Biochemist: The target is a putative papain-like cysteine peptidase (DUF1796) from Paracoccaceae.

Target sequence: MNITRFESLGDNCELGFVLKRHQIGYSSLLRWSITSIPVLCDLLRTDFAGLYAFDNLEPCAPKMLLDRGTGVKFHSDMVRDRKFVANHRAVYDQEINKVMHLRLRLQTKLRDPNAIVIYKDKHTPPQSAVQDLADLVSARGGANLLYVTKEGDQAPGSVVRKGPHLYYGRIDRFAEYATVQDSSADVWDAILGNADQMCPMTEPAVEGKESPVPSKS

Starting minibinder: DDDDEEDEEDREDMEDMMFYLQSRYLDDGGLPEVATMLEEAEEEGASDSLLDALRRLRRSLSEGDERVVMERIVEVARAYVRWRRRQR

The predicted pose of the binder on its target:
Amino acid sequence: MNITRFESLGDNCELGFVLKRHQIGYSSLLRWSITSIPVLCDLLRTDFAGLYAFDNLEPCAPKMLLDRGTGVKFHSDMVRDRKFVANHRAVYDQEINKVMHLRLRLQTKLRDPNAIVIYKDKHTPPQSAVQDLADLVSARGGANLLYVTKEGDQAPGSVVRKGPHLYYGRIDRFAEYATVQDSSADVWDAILGNADQMCPMTEPAVEGKESPVPSKS
Amino acid sequence: DDDDEEDEEDREDMEDMMFYLQSRYLDDGGLPEVATMLEEAEEEGASDSLLDALRRLRRSLSEGDERVVMERIVEVARAYVRWRRRQR
């Protein structure tokens, strides 16, 4: 299994602990954030334009900002007890460098047609919404979406291909917040392994190395 | 009724604190923020249970047992929410 293909789009740390067990590095843009399919789709449509702009950030929870420009919610040291700290501009200046670095890393991953980005949601979105997300993921450069759900008729640990860039993985349960490290490890490992086998490794541009690409952006 | 609404907000705040600490732990391979959190909590006159939970979390980070660190994160989040509720 080539574990380096995987990257998380999920909204809590469960998948982060799963990937850490497989020795994936763990600076990830969306680990600090709460997202949804609509928010993720908008980020992808704009290639993350305007993300984490200072004037768009407002406290929304004990340690959390809402980015009103994108709808993403971020954990931040700018916030203490639902309010900006006195030096929140200085904190922003430190955080923005990491946010922009992590954005670039995710953008780079999305341009890799061998990448498999993972979204999980304890709610069951319509398949059309998941397909829209997969279309936007692949439009960045051919990356693939693995959607992990606890619903449906698939056996736990199985993966089903739903489209050229869309895979459904069946989990038996998601971990609770209080025990996020206590995941269904064997089932997660089966999902990752099956997704790796089912989503072939392709050499970028081998079949796309035809005549010069027409100049349009 | 009122307890149910406070329990829902407290649960969300506890989840926010757990997620914050878990994500920072994963990012940094540790929680350097704990020293700052402890200083801030002392300055604000935080409860003994929160101060003790933060000190236990700090100790567990030096021991390197991830399961224990996660348990201490839960204890900090719970103590934080209880302390903030009493201030309201």

Structural biologist: Nothing here is measured in a lab; the structures and the verdict on each swap are computer predictions.

Biochemist: Are the binder swaps E15D, D16N and M70F an upgrade?

Structural biologist: No, more of a predicted sidegrade, so the parent sequence, our best so far, stays. In the first helix, D15 still touches target Y177, while N16 loses the hydrogen bonds to target H75. In the fourth, F70 adds target V180. Gains and losses may cancel.

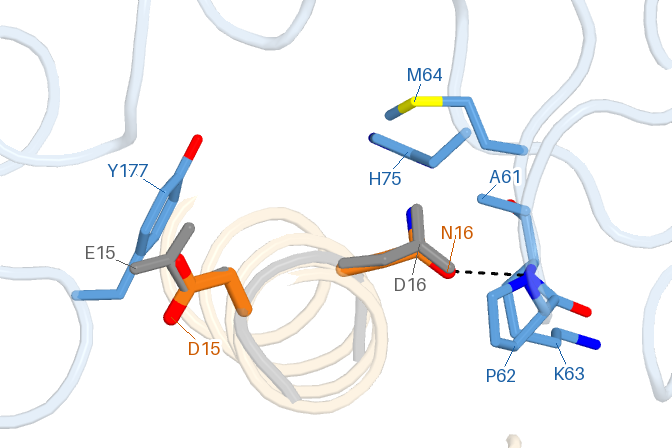
D16N and E15D near target H75 and Y177, with old side chains gray, new ones orange and target residues blue. Throughout, dashed lines are the polar contacts of just the one model drawn; some don't hold up in repeat predictions, and the text doesn't count them.

Biochemist: Evaluate D13P with Y20W against the parent sequence.

Structural biologist: It probably underperforms badly, and no reliable binding arrangement emerges. Binder D13 had a salt bridge with target R82, and Y20 a hydrogen bond to target D77. Proline also tends to disrupt helices, but either swap could be responsible.

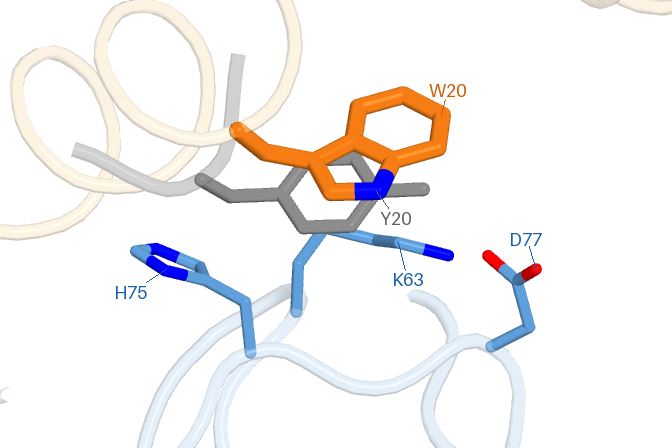
Y20W with target K63, H75 and D77.

Biochemist: I'm curious whether E9D, Y25E and V74Y leave the target bound more firmly.

Structural biologist: No, much less firmly, by prediction. The shorter D9 loses the salt bridge to target R82. Binder position 25 only grazes the target either way, and Y74 meets target A178 as valine did. These contacts hardly explain so large a drop.

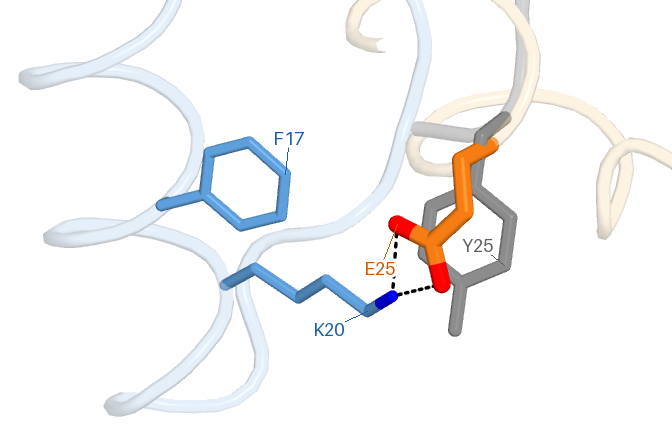
Y25E beside target F17 and K20.

Biochemist: Suppose L26F, E40K and R84E were introduced. What happens to binding?

Structural biologist: It would probably weaken sharply. F26 trades target G16 for W32. K40, in the second helix, loses the salt bridge to target R80, and E84 faces target D81 with a like charge where arginine paired with it. The charge reversals are plausible culprits.

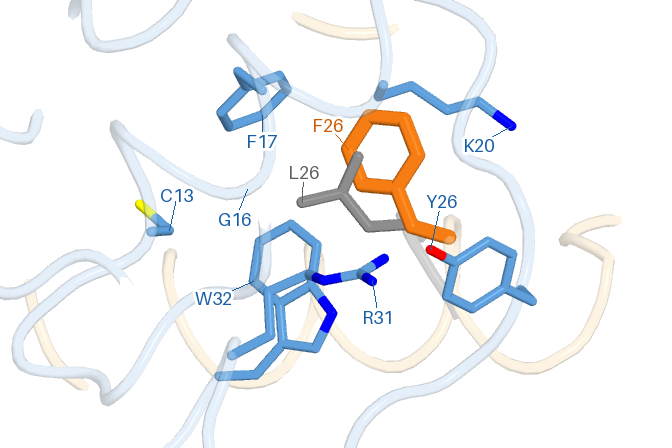
L26F among target G16, F17, K20 and W32.

Biochemist: Are D13F, E15I and Q22W an upgrade?

Structural biologist: No, a large predicted downgrade. I15 keeps touching target Y177, but F13 cannot pair with target R82. Binder Q22 fitted against target C13 and V180 and hydrogen-bonded to the Y177 backbone; tryptophan merely brushes that site, perhaps being too bulky.

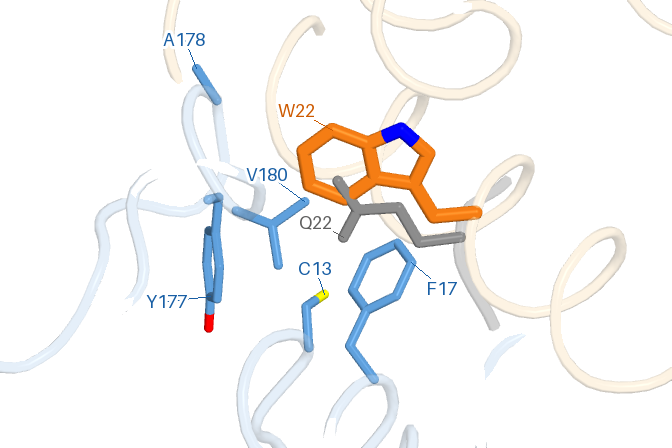
Q22W near target C13, Y177 and V180.

Biochemist: How do E9Q and D28S compare with the parent sequence?

Structural biologist: They probably outperform it, and both carry forward. Q9 rests against target R82 in place of a salt bridge, while binder position 28 has no stable contact before or after. Trimming negative charge from an acidic binder may help, but the contacts give no clear reason.

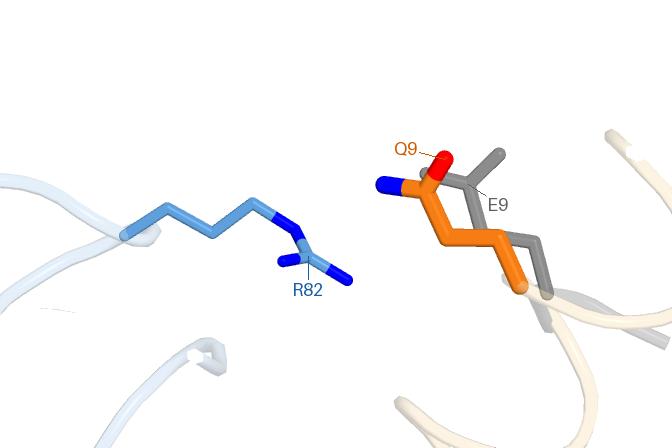
E9Q beside target R82.

Biochemist: Would D13N with D27E hold the target more firmly?

Structural biologist: No, about as firmly in the prediction, so neither is kept. N13 replaces the salt bridge to target R82 with a hydrogen bond. E27 loses a hydrogen bond to target W32 but gains a salt bridge to K98. Both remain polar, which may explain the tolerance.

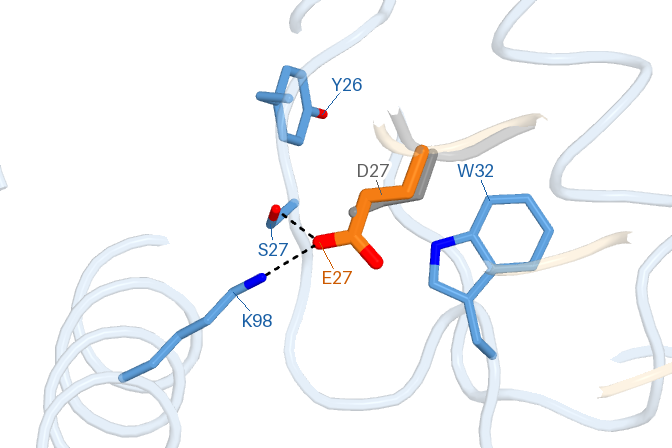
D27E with target S27, W32 and K98.

Biochemist: What if the next round brings in D13H, S23L and Y80Q?

Structural biologist: Binding would probably weaken greatly. L23 adds target H75 to its W32 contact, but H13 loses target R82, and Q80 gives up the tyrosine's contact with target P62 and hydrogen bond to D81. Those losses may outweigh the extra packing.

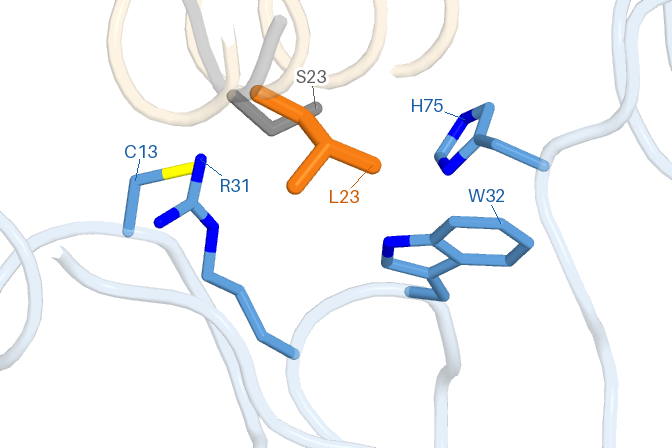
S23L near target W32 and H75.

Biochemist: Is D13L with E33Y an upgrade?

Structural biologist: No, a steep downgrade as modelled. Y33 removes a like-charge encounter with target D77, which sounds helpful. But L13 keeps only target P62, losing R82, and binder D16 loses its hydrogen bonds to the target backbone. I suspect position 13 needs a small polar group.

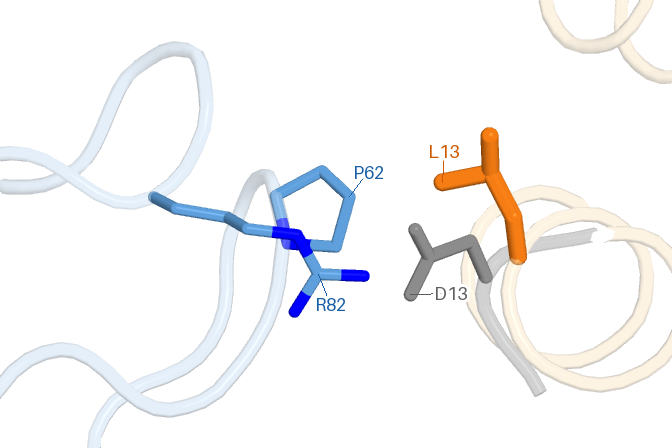
D13L with target P62 and R82.

Biochemist: Evaluate Q9E with Y80M.

Structural biologist: The pair probably underperforms the parent sequence. The restored glutamate loses glutamine's contact with target R82 without recovering its salt bridge. M80 loses target P62 and D81, perhaps for lack of tyrosine's ring and hydroxyl.

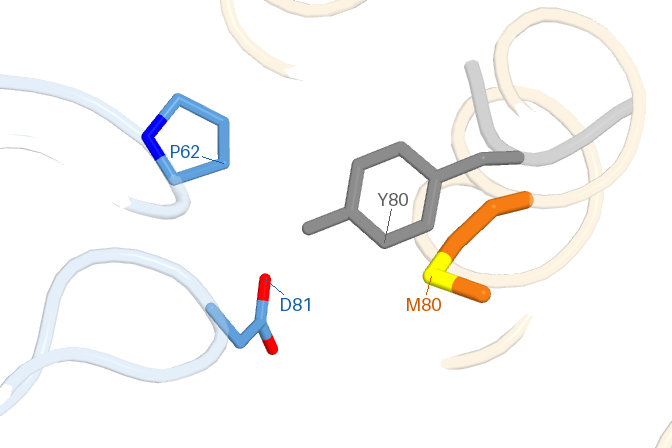
Y80M near target P62 and D81.

Biochemist: Do F19L, Y20W and E44V give a firmer hold?

Structural biologist: No, the predicted hold is looser. Binder F19 spans target N12, C13, W32, I34, H75 and Y177; the smaller leucine reaches only C13 and H75. W20 drops the hydrogen bond to target D77, and V44 the salt bridge to target R80. Any of these could matter.

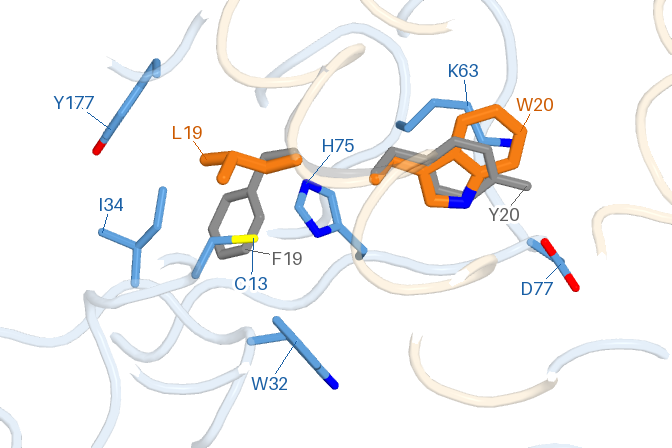
F19L and Y20W near target C13, W32, H75 and D77.

Biochemist: Suppose we take D16M, S23I and R24N?

Structural biologist: Binding would probably weaken. M16 exchanges aspartate's hydrogen bonds with target K63 and H75 for nonpolar contact with I34, M64 and Y177. I23 moves from target W32 to C13 and R31. N24 loses the salt bridge to target D77, which the new packing may not repay.

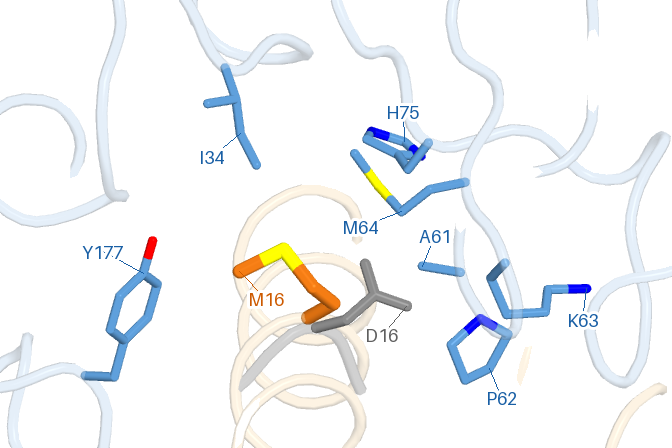
D16M among target I34, M64, H75 and Y177.

Biochemist: Are E15A, D16A and M70L an upgrade?

Structural biologist: Yes, a predicted upgrade, and all join the parent sequence. A15 still touches target Y177. A16 gives up aspartate's hydrogen bonds and sits against target M64, which binder F19 now reaches too. L70 adds target F17 alongside Q181. Alanine favors helices and avoids burying a charge, though no swap can take sole credit.

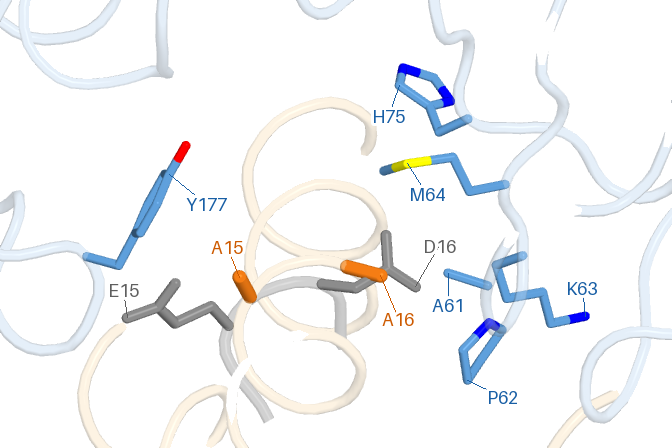
D16A and E15A near target M64, H75 and Y177.

Biochemist: How do R24I, E40D and R84E measure up?

Structural biologist: They probably fall far short. In the current parent sequence, R24 lies against target W32, hydrogen-bonds to H75 and pairs with D77 and E95; isoleucine does none of this. D40 keeps the salt bridge to target R80, but E84 loses the one to D81. Removing both arginines likely costs the most.

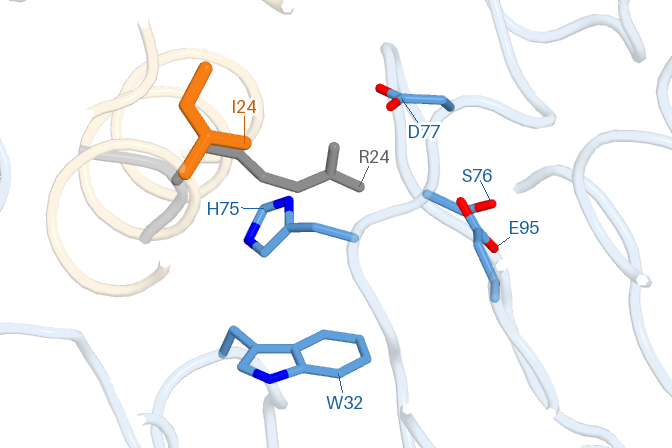
R24I with target W32, H75, D77 and E95.

Biochemist: I wonder whether A16R, Q22M and E66K bind the target more firmly.

Structural biologist: No, far less firmly by prediction, with no dependable placement of the binder. Arginine may crowd alanine's spot by target M64. Methionine cannot reproduce glutamine's hydrogen bond to the target Y177 backbone, and lysine could repel target K20, the former partner of binder E66.

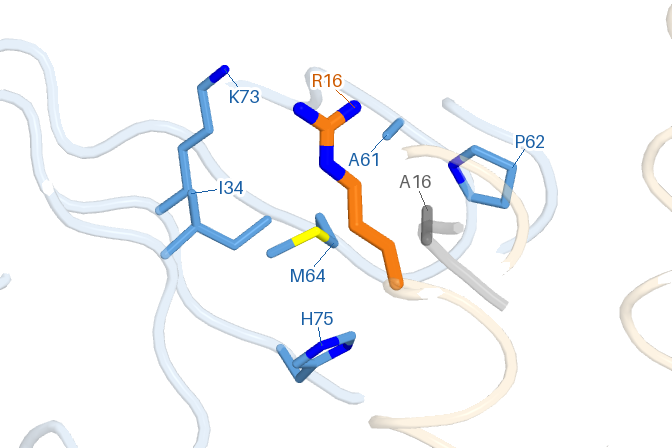
A16R near target I34, M64 and H75.

Biochemist: What would R24M, L26M and R72A do?

Structural biologist: They would probably weaken binding. M24 keeps contact with target H75 but loses the salt bridges, my main suspect. M26 trades target G16 for W32, and binder position 72 has no stable contact either way.

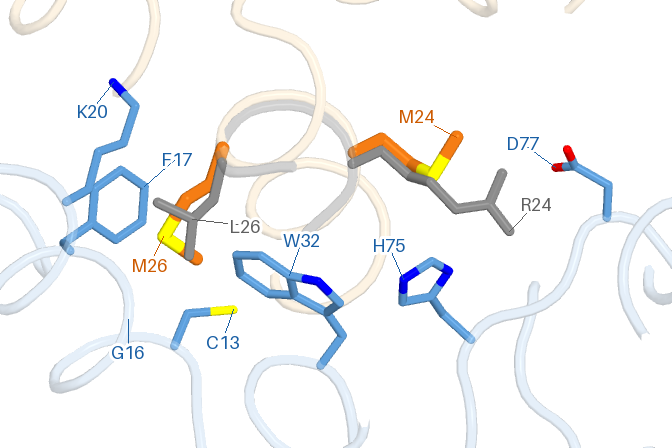
L26M and R24M near target F17, W32, H75 and D77.

Biochemist: Is Q9E with A16D an upgrade?

Structural biologist: No, a predicted downgrade. E9 again loses target R82. D16 recovers its hydrogen bonds to target K63 and H75, while binder F19 loses target S33 and M64. More hydrogen bonds need not mean a better design, perhaps because burying aspartate is costly.

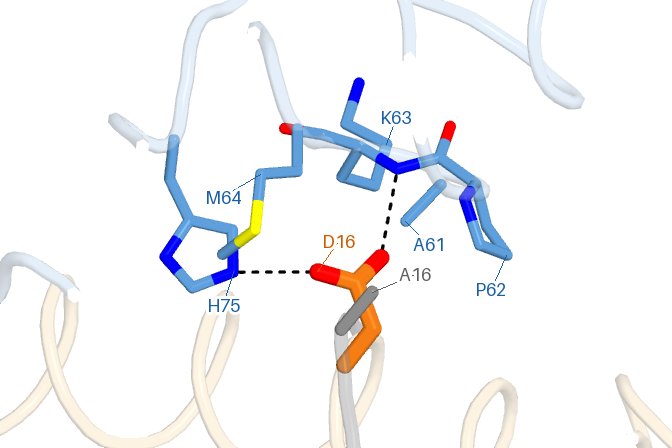
A16D with target K63, M64 and H75.

Biochemist: Evaluate F19E, R24L and E43K against the parent sequence.

Structural biologist: They probably underperform it. E19 only skims the largely nonpolar patch that phenylalanine covered, and L24 loses all of arginine's contacts. K43 gives up just a faint contact with target R80, so the other swaps look more important.

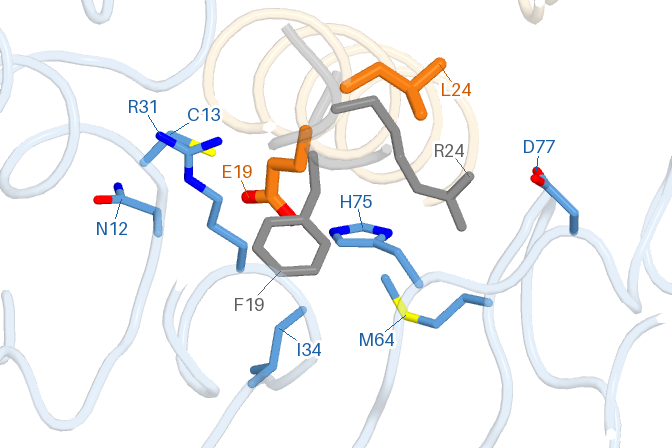
F19E and R24L near target C13, I34, H75 and D77.

Biochemist: Which design comes out best overall?

Structural biologist: The one carrying E9Q, E15A, D16A, D28S and M70L. It is predicted to improve on the start, with a confidently modelled interface.

Final sequence: DDDDEEDEQDREDMAAMMFYLQSRYLDSGGLPEVATMLEEAEEEGASDSLLDALRRLRRSLSEGDERVVLERIVEVARAYVRWRRRQR

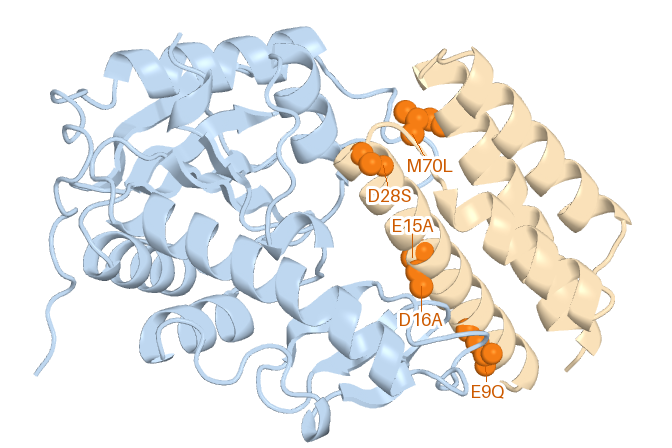
The final complex, with the target pale blue, the binder pale orange and side chains changed from the start as orange spheres.

Biochemist: So what does this target want from a binder?

Structural biologist: Every round combines swaps, so single-position lessons are inferences. The predictions favor a first helix with aromatic F19 against target C13, W32, I34, M64 and H75, small alanines at 15 and 16, and neutral glutamine at 9. Along that helix, they favor aspartate or asparagine at 13 for target R82, Y20 for target D77, Q22 for the target Y177 backbone, and R24 for target D77 and E95.

Around it, the best design sets L26 and L70 against target F17 and Y80 against target P62. It also matches charges: binder E40 and E44 with target R80, binder E66 with target K20, and binder R84 with target D81.

The predictions disfavor designs that reverse those charges, replace R24 with a neutral residue, shrink F19, or put proline or bulky groups at 13 and long side chains at 16.